# Mutational analysis of an antibody Fv against FlgN

The target was the flagella synthesis protein FlgN from Enterobacteriaceae.

Target sequence: MTRLSEILDQMTAVLNDLKTVMDAEQQQLSVGQINGSQLQRITEEKSSLLATLDYLEQQRRLEQKRAAQRKR

Starting Fv, with VH and VL each numbered sequentially: VH: EVQLQQSGPELVKPGASVKISCKTSGYTSDDSNFYWVKQSLGKSLEWIGGNNPLLDRTTYKQFFKGKATLTVDKSSSTAYMELRSLTSEDSAVYYCARDNIDAGVPFAFWGQGTSVTVSS VL: DIVMTQSQKFMSTSVGDRVSVTCKSSQNVLNNLAWYQQKPGQSPKALIYSASNRASGVPDHFTGSGSGTDFTLTISNVQSADLAEYFCQQSLYLPSTFGGGTKLEIK

A model of the two together, with the target as the first chain:
């Protein structure tokens, strides 16, 4: 398995988790009684997953750059 | 050879602030992340946060938001961590670390550690 | 946050033995598991990355295995220089988290 494909697998796993959290967020916002502490926890989890994706995107960009240099 | 050189030990009073530096020497990518890790005496390692120089992003573990401020000076390949409103609970050895981006190894390089002692 | 559990805090062994240090994550981290060696008074040293890859300069009697939630660092033919504390770390999810450590003693 290549380093780039490993990064893409990692991104897929985190995106699936993010989808789950975003579905939970949407469910919370669509009900008549919003639970403030539960929404805060969801927001923190979403922020952590987005930070994880930023890290993986950095790794992906650097690996593509490194792979392009090796082809020369 | 890549080396991370941290600033020297700090002995400070409660309520003070300290700023720890971490300078990279030798080859590494300017885009490699910096990380900061806390180790209290006899305890495990705790990730504080990191700087992503490529995306100009800073990420903190929630507990350390408001306690730590992480910055990077790209031109000198130096990261800084400022700890404020110090208490005895902040007494620890603080490490910086960086990825080896060429080899794809996270946390590949570690500084020697900076001891911070908070005493009355 | 992902909890990394090293169930053995202390392990005692003899030179020449084979020991296994275990690490369990509270959720799937794929192969994003690293092992570090920390000798007394020193900073951590990278041993294993991506669950099973040895870092540069690490002797081949250190072997990493596992994936998902269950990981093992195996030290075969233990040497006196292997006296250290060993930590696992996941770095797939932020915040990155470390295990509580396993201190290896040599009799």
């Amino acid at each position: 398995m290549t380093r780039l494909s490993e990064i893409l697998d990692q991104m897929t796993a985190v995106l699936n988790d993010l989808k789950t959290v975003m579905d939970a967020e949407q469910q919370q916002l669509s009900v008549g009684q919003i639970n403030g502490s539960q929404l805060q926890r969801i927001t923190e989890e979403k922020s952590s997953l987005l930070a994880t994706l930023d890290y993986l995107e950095q790794q992906r960009r650097l690996e593509q750059k490194r792979a392009a240099q090796r082809k020369r | 050879e890549v080396q991370l050189q941290q600033s020297g030990p700090e002995l400070v009073k409660p309520g003070a602030s300290v700023k720890i530096s971490c300078k990279t020497s030798g080859y590494t990518s300017d885009d490699s992340n910096f990380y900061w890790v806390k180790q209290s005496l006899g305890k495990s390692l705790e990730w504080i946060g990191g700087n992503n120089p490529l995306l100009d992003r800073t990420t903190y573990k929630q507990f350390f938001k408001g306690k730590a401020t992480l910055t990077v000076d790209k031109s000198s390949s130096t990261a800084y961590m400022e700890l404020r409103s110090l208490t005895s609970e902040d007494s620890a050895v603080y490490y910086c670390a960086r990825d080896n981006i060429d080899a794809g190894v996270p946390f590949a390089f570690w500084g020697q550690g900076t001891s911070v002692t908070v005493s009355s | 946050d992902i909890v990394m559990t090293q169930s053995q805090k202390f392990m005692s062994t003899s030179v020449g033995d084979r020991v296994s240090v275990t690490c369990k994550s509270s959720q799937n981290v794929l192969n994003n598991l690293a092992w570090y060696q920390q000798k007394p008074g020193q900073s951590p040293k990278a041993l294993i990355y991506s669950a099973s890859n040895r870092a540069s300069g690490v002797p081949d009697h250190f072997t990493g295995s596992g994936s998902g939630t269950d990981f093992t660092l195996t030290i075969s033919n233990v040497q006196s220089a292997d006296l250290a504390e060993y930590f696992c770390q996941q770095s797939l999810y932020l915040p990155s988290t470390f295990g509580g450590g396993t201190k290896l003693e040599i009799k």

All structures and binding outcomes were computed, and none was tested experimentally.

## 1. VL Tyr93Thr

VL Tyr93 lay against target Val14, Asp17 and Leu49 and hydrogen-bonded to Asp17. With Tyr93Thr in place, predicted binding fell sharply. The variant could not be placed reliably on the target, but threonine was probably too short to replace either the ring's packing or its hydroxyl's bond.

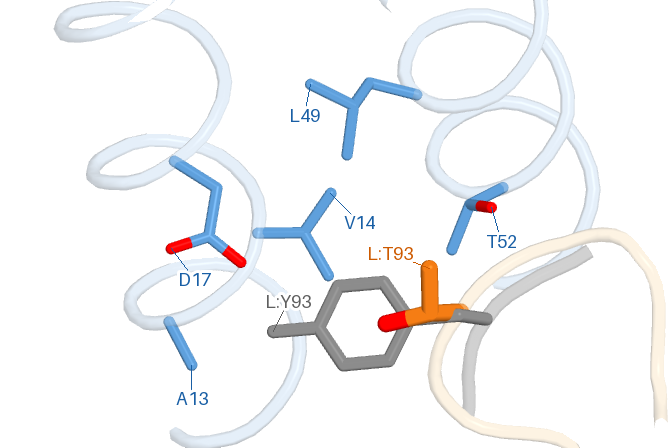
VL Tyr93Thr is overlaid on the earlier pose, with the old side chain gray, the new one orange and target residues, including Val14, Asp17 and Leu49, blue. The close-ups each come from a single predicted structure, whose polar contacts are dashed; a bond that most other predictions lack is treated as absent in the text.

## 2. VH Asp31Met

VH Asp31 formed a salt bridge with target Lys65, touched Leu62 and made a backbone hydrogen bond to Gln58. With Asp31Met, the Fv was predicted to grip the target far less well. No dependable pose emerged, although losing the negative charge was a plausible cause.

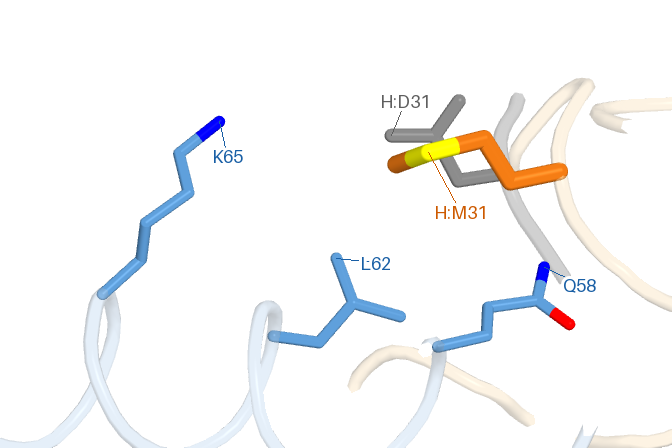
VH Asp31Met is shown with target Gln58, Leu62 and Lys65.

## 3. VH Asp31Ser

The same aspartate, the partner of target Lys65, was next changed to serine. Modelled binding came out weaker than for the running best, still the starting design. The pose was again uncertain. Neither a hydrophobic nor a small polar residue had substituted for aspartate, suggesting that its charge mattered.

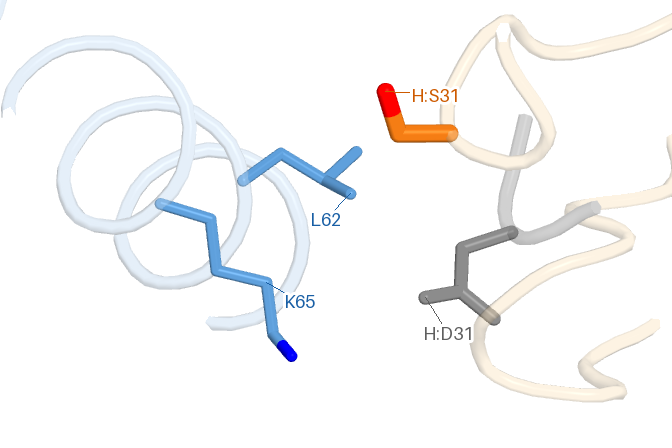
VH Asp31Ser is shown with target Leu62 and Lys65.

## 4. VH Asn52Thr and Thr59Val

VH Asn52 contacted and hydrogen-bonded to target Gln58, whereas VH Thr59 only grazed target Ala51. The predicted interaction benefited from Asn52Thr and Thr59Val together, and this variant became the running best.

VH Val59 rested on target Tyr55, while VH Thr52 lightly brushed target Tyr55, Gln58 and Gln59. Nearby, VH Asn33 switched its hydrogen bond from target Gln58 to Gln59. The new packing or this rearrangement may have helped, but neither mutation could be credited alone.

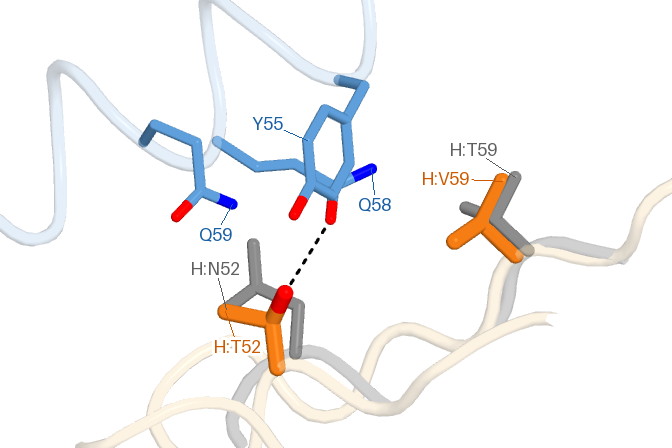
VH Asn52Thr and Thr59Val are shown with target Tyr55, Gln58 and Gln59, with the old binder overlaid on the new pose.

## 5. VL Leu94Phe

VL Leu94 made backbone hydrogen bonds to target Ser48 and Thr52 and nestled against Ala51, Thr52 and Tyr55. Leu94Phe was predicted to be strongly affinity-reducing. The complex could not be modelled with confidence. A rigid ring may have fitted poorly where the loop ran so close to the target helix.

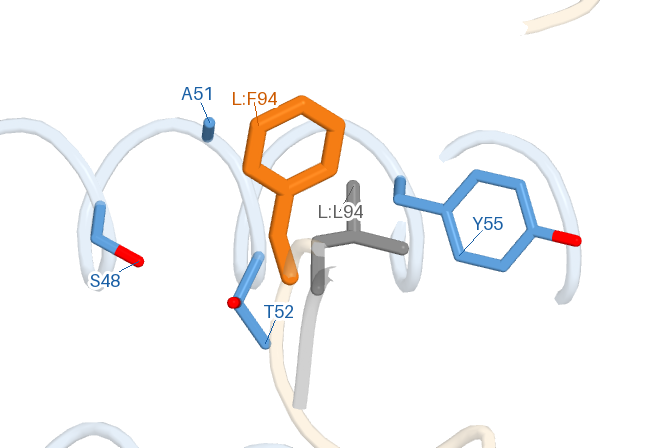
VL Leu94Phe is shown with target Ser48, Ala51, Thr52 and Tyr55.

## 6. VL Leu92Ile

VL Leu92 touched target Gln10 and Val14. When Leu92Ile was introduced into the running best, computed binding declined. Isoleucine kept the same partners, while VH Leu55 and VH Arg57 both lost contact with target Arg61. These changes did not clearly explain the result.

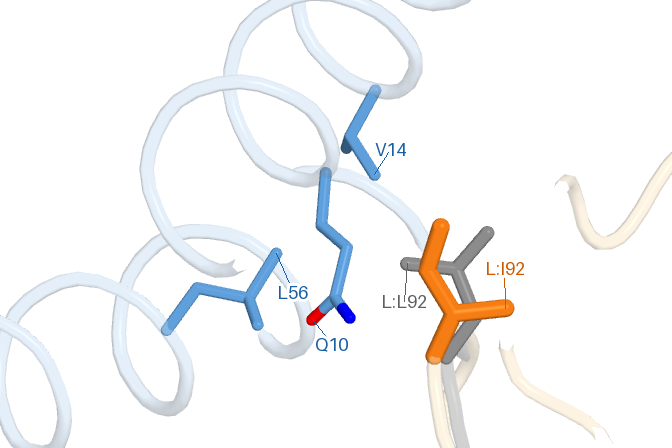
VL Leu92Ile is shown with target Gln10, Val14 and Leu56.

## 7. VL Tyr93Ala and Leu94Tyr

VL Tyr93 covered target Val14 and Leu49 and bonded to Asp17, while VL Leu94 engaged target Ser48, Ala51, Thr52 and Tyr55. With Tyr93Ala and Leu94Tyr in place, predicted binding fell steeply. No reliable pose was obtained. Removing the ring at VL 93 and adding one at VL 94 echoed variants 1 and 5, so either could have been responsible.

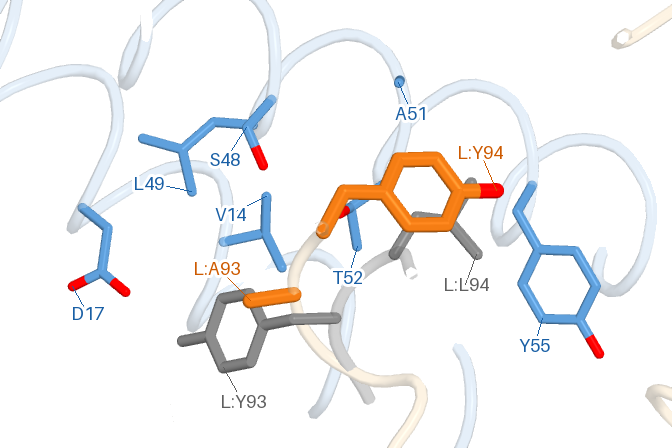
VL Tyr93Ala and Leu94Tyr are shown with target residues including Val14, Asp17, Thr52 and Tyr55.

## 8. VL Leu94Ile

VL Leu94, seated against target Ala51, Thr52 and Tyr55, was replaced by its isomer. With Leu94Ile, the Fv was predicted to grip the target better, and the mutation was carried forward. Isoleucine retained that packing and the backbone bonds to target Ser48 and Thr52. Its β-branched shape may have suited the site, although the unchanged contacts offered no explanation.

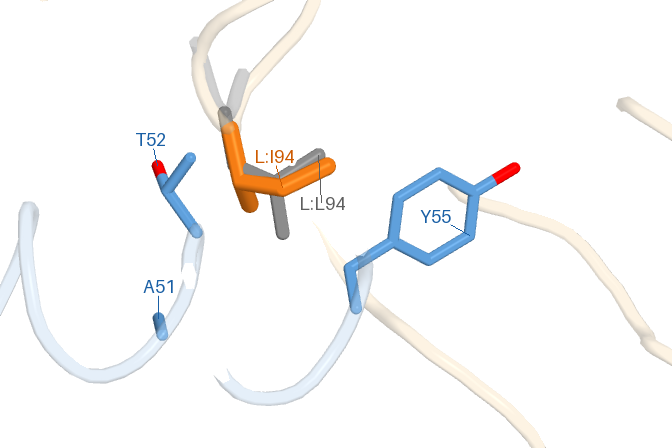
VL Leu94Ile is shown with target Ala51, Thr52 and Tyr55.

## 9. VH Arg57Thr and Val59Thr

VH Arg57 touched target Gln58 but lay near the similarly charged Arg61, and VH Val59 contacted target Tyr55. With Arg57Thr and the reversion Val59Thr, modelled binding came out stronger than for the running best, and both were kept.

VH Thr57 added a hydrogen bond to target Gln58, and VH Thr59 still met target Tyr55, so that contact did not require valine. VH Asp31 gained a salt bridge with target Arg66, although VH Tyr35 lost its bond to target Tyr55. Exchanging charge repulsion for a hydrogen bond plausibly contributed, but the mutations were not tested separately.

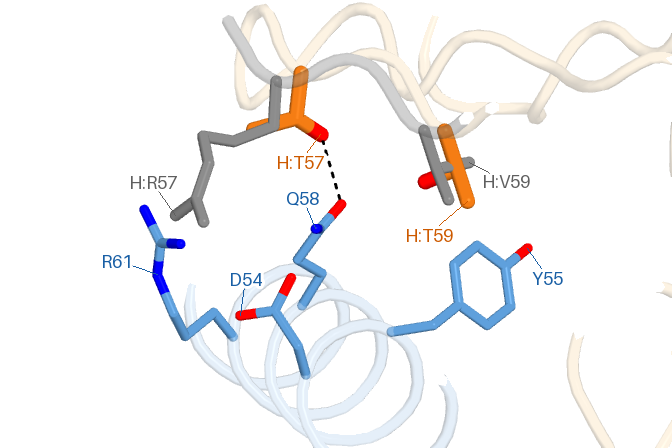
VH Arg57Thr and Val59Thr are shown with target Asp54, Tyr55, Gln58 and Arg61.

## 10. VH Leu55Tyr and Phe107Met

VH Leu55 sat among target Gln58, Arg61 and Leu62, whereas VH Phe107 had no persistent target contact. The predicted interaction suffered greatly with Leu55Tyr and Phe107Met. VH Met107 also stayed clear of the target, and neither VH Tyr55 nor VH Thr52 now packed against target Leu62. That loss was a possible cause, though this pair alone could not establish it.

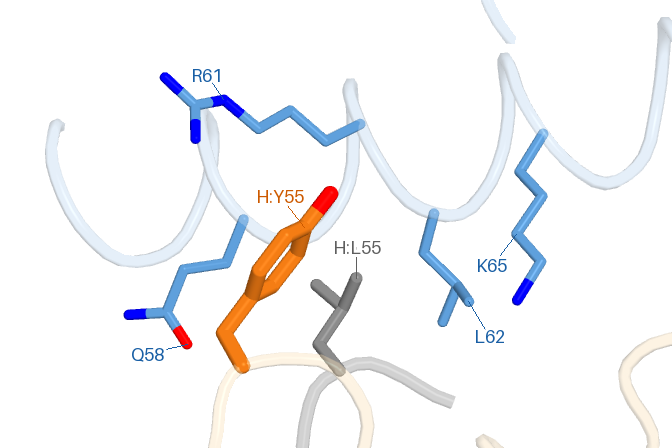
VH Leu55Tyr is shown with target Gln58, Arg61, Leu62 and Lys65.

## 11. VH Leu55Tyr and Ile101Val

VH Leu55 and VH Ile101 both touched target Leu62, and the isoleucine also reached target Arg66. Leu55Tyr with Ile101Val was predicted to be strongly affinity-reducing. VH Tyr55 kept target Gln58 and Arg61, and VH Val101 kept target Arg66, but both lost Leu62, again implicating that hydrophobic patch.

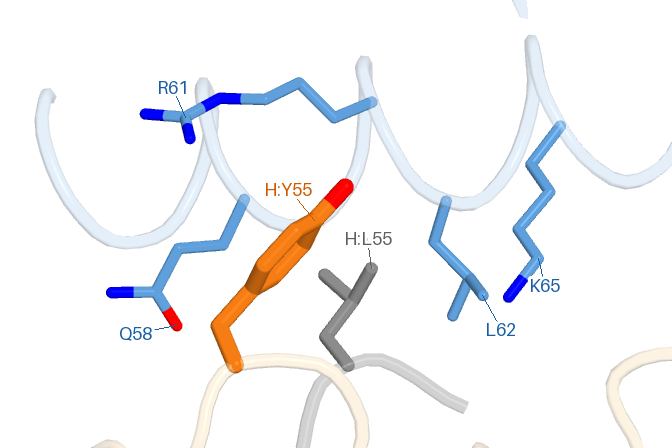
VH Leu55Tyr is drawn beside target Gln58, Arg61, Leu62 and Lys65.

## 12. VH Leu55Tyr

VH Leu55, in contact with target Gln58, Arg61 and Leu62, was then mutated alone. When Leu55Tyr was introduced into the running best, computed binding declined sharply, so this mutation could by itself account for the two preceding results.

Tyrosine again missed target Leu62. VH Thr52 lost its hydrogen bond to target Gln59, as in both paired variants. The larger ring probably could not take leucine's place without disturbing the surrounding loop.

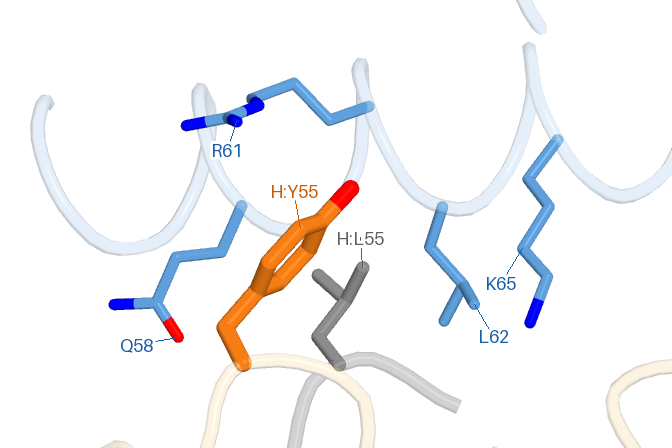
VH Leu55Tyr appears with target Gln58, Arg61, Leu62 and Lys65.

## 13. VH Thr57Arg and Ile101Val

VH Thr57 hydrogen-bonded to target Gln58, and VH Ile101 leaned on target Leu62 and Arg66. With Thr57Arg and Ile101Val in place, predicted binding fell.

The restored arginine formed a salt bridge with target Asp54, but lost the Gln58 bond and again approached Arg61. VH Val101 gained a backbone bond to target Arg66 while losing Leu62. Repulsion, reduced packing or both apparently outweighed the new polar contacts.

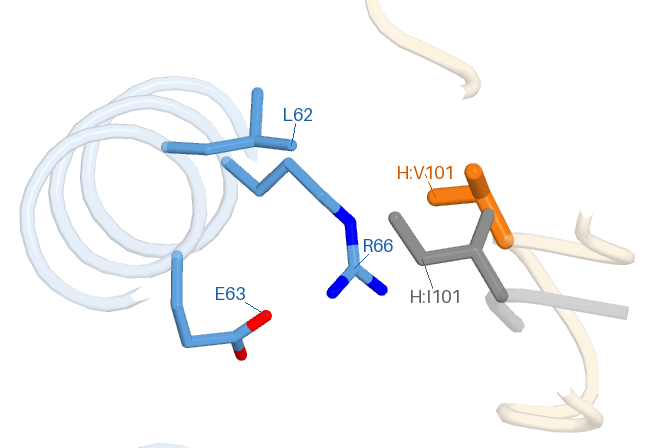
VH Ile101Val is shown with target Leu62, Glu63 and Arg66.

## 14. VH Phe34Met

VH Phe34 made no lasting contact with the target. With Phe34Met, the Fv was predicted to grip about as well as before, and the mutation was not retained. Methionine likewise stayed out of the interface, which probably explained the tolerance.

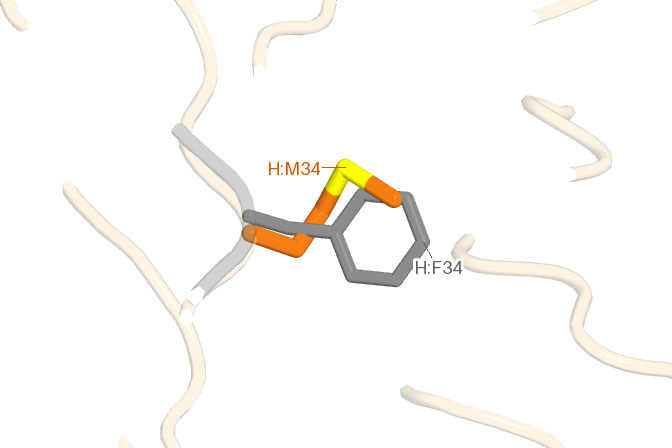
VH Phe34Met is shown with no target residue near enough to draw.

## 15. VH Thr58Ala

VH Thr58 lay between interface residues but did not consistently touch the target. With Thr58Ala, modelled binding came out about equal to that of the running best, which was kept. Alanine gained no contact. VH Asp31 lost its salt bridge with target Arg66, suggesting that this particular pairing was dispensable.

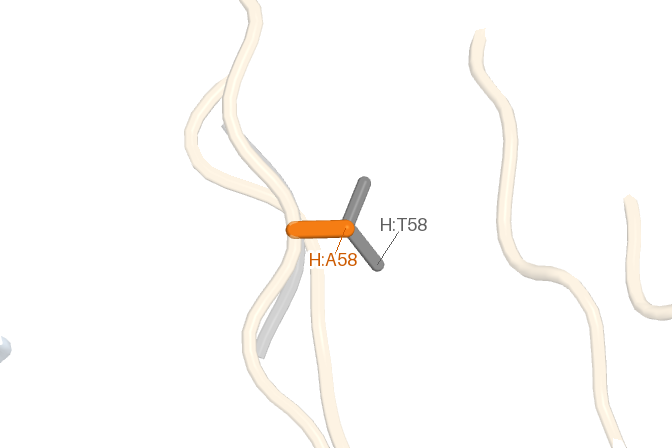
VH Thr58Ala is shown with no target residue near enough to draw.

## 16. VL Asn32Lys and Ile94Tyr

VL Asn32 hydrogen-bonded to target Gln10. VL Ile94 touched target Thr52 and Tyr55 and made backbone bonds to Ser48 and Thr52. The predicted interaction suffered heavily with Asn32Lys and Ile94Tyr.

Lysine still touched target Gln10, but lost the hydrogen bond and brought positive charge near Arg3. Tyrosine packed against the helix without the backbone bond to target Ser48. Either could have contributed, and every variant with an aromatic residue at VL 94 had fared poorly.

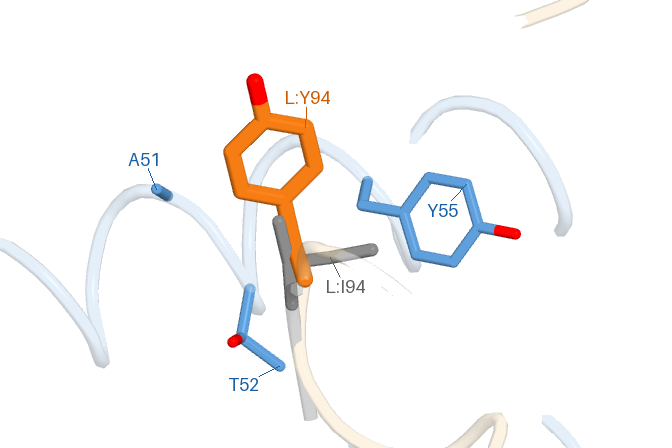
VL Ile94Tyr is shown with target Ala51, Thr52 and Tyr55.

## 17. VL Leu92Asn

VL Leu92 still rested against target Gln10 and Val14. Leu92Asn was predicted to be strongly affinity-reducing. Asparagine hydrogen-bonded to target Gln10 but gave up the packing, and VL Asn32 lost its own bond to that glutamine. The variant thus seemed to sacrifice hydrophobic contact merely to relocate a hydrogen bond.

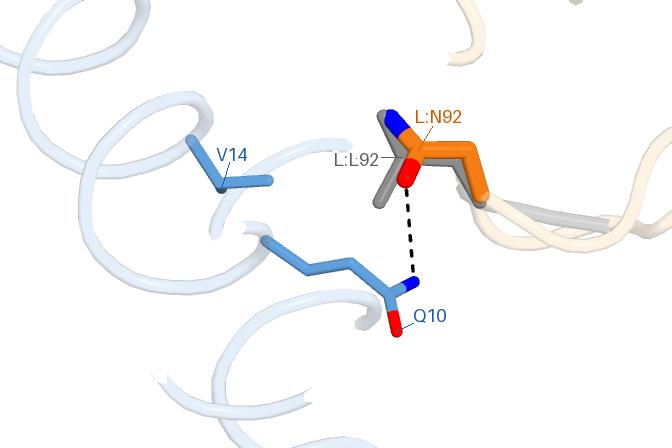
VL Leu92Asn is shown with target Gln10 and Val14.

## Final design and the preferences of FlgN

The best design was variant 9, which differed from the start by VH Asn52Thr, VH Arg57Thr and VL Leu94Ile. Its interface was modelled confidently, and its predicted binding was far better than that of the starting Fv.

Final sequence: VH: EVQLQQSGPELVKPGASVKISCKTSGYTSDDSNFYWVKQSLGKSLEWIGGNTPLLDTTTYKQFFKGKATLTVDKSSSTAYMELRSLTSEDSAVYYCARDNIDAGVPFAFWGQGTSVTVSS VL: DIVMTQSQKFMSTSVGDRVSVTCKSSQNVLNNLAWYQQKPGQSPKALIYSASNRASGVPDHFTGSGSGTDFTLTISNVQSADLAEYFCQQSLYIPSTFGGGTKLEIK

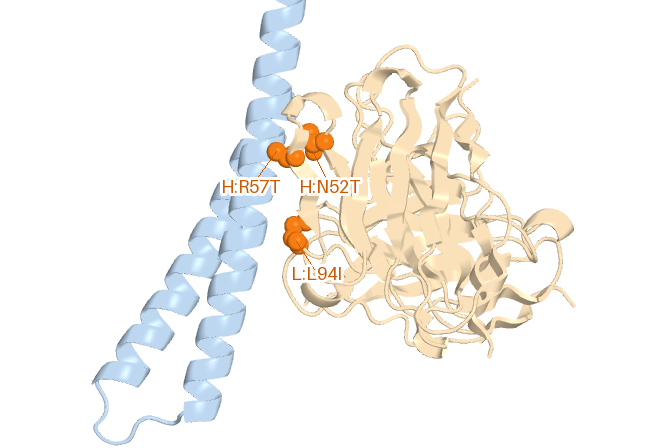
The final complex is shown with the target pale blue, the binder pale orange and the side chains that differ from the start as orange spheres.

In VL, the predictions favored leucine at 92 against target Gln10 and Val14, and tyrosine at 93 to cover target Val14 and Leu49 while bonding to Asp17. At VL 94 they favored an aliphatic residue, preferably isoleucine, with backbone bonds to target Ser48 and Thr52.

In VH, they favored Leu55 against target Leu62, where VH Leu54 and Ile101 also packed, and an acidic residue at 31 near target Lys65 and Arg66. Small polar threonines at VH 52 and 57 suited target Gln59 and Gln58, respectively, although both were tested only alongside other mutations. Either threonine or valine at VH 59 could contact target Tyr55.

The predictions disfavored aromatic rings at VH 55 and VL 94, small residues at VL 93, isoleucine or asparagine at VL 92, and neutral replacements at VH 31. Less certainly, they disfavored positive charge near target Arg3 or Arg61. A new hydrogen bond was not enough to rescue variants that gave up close hydrophobic packing.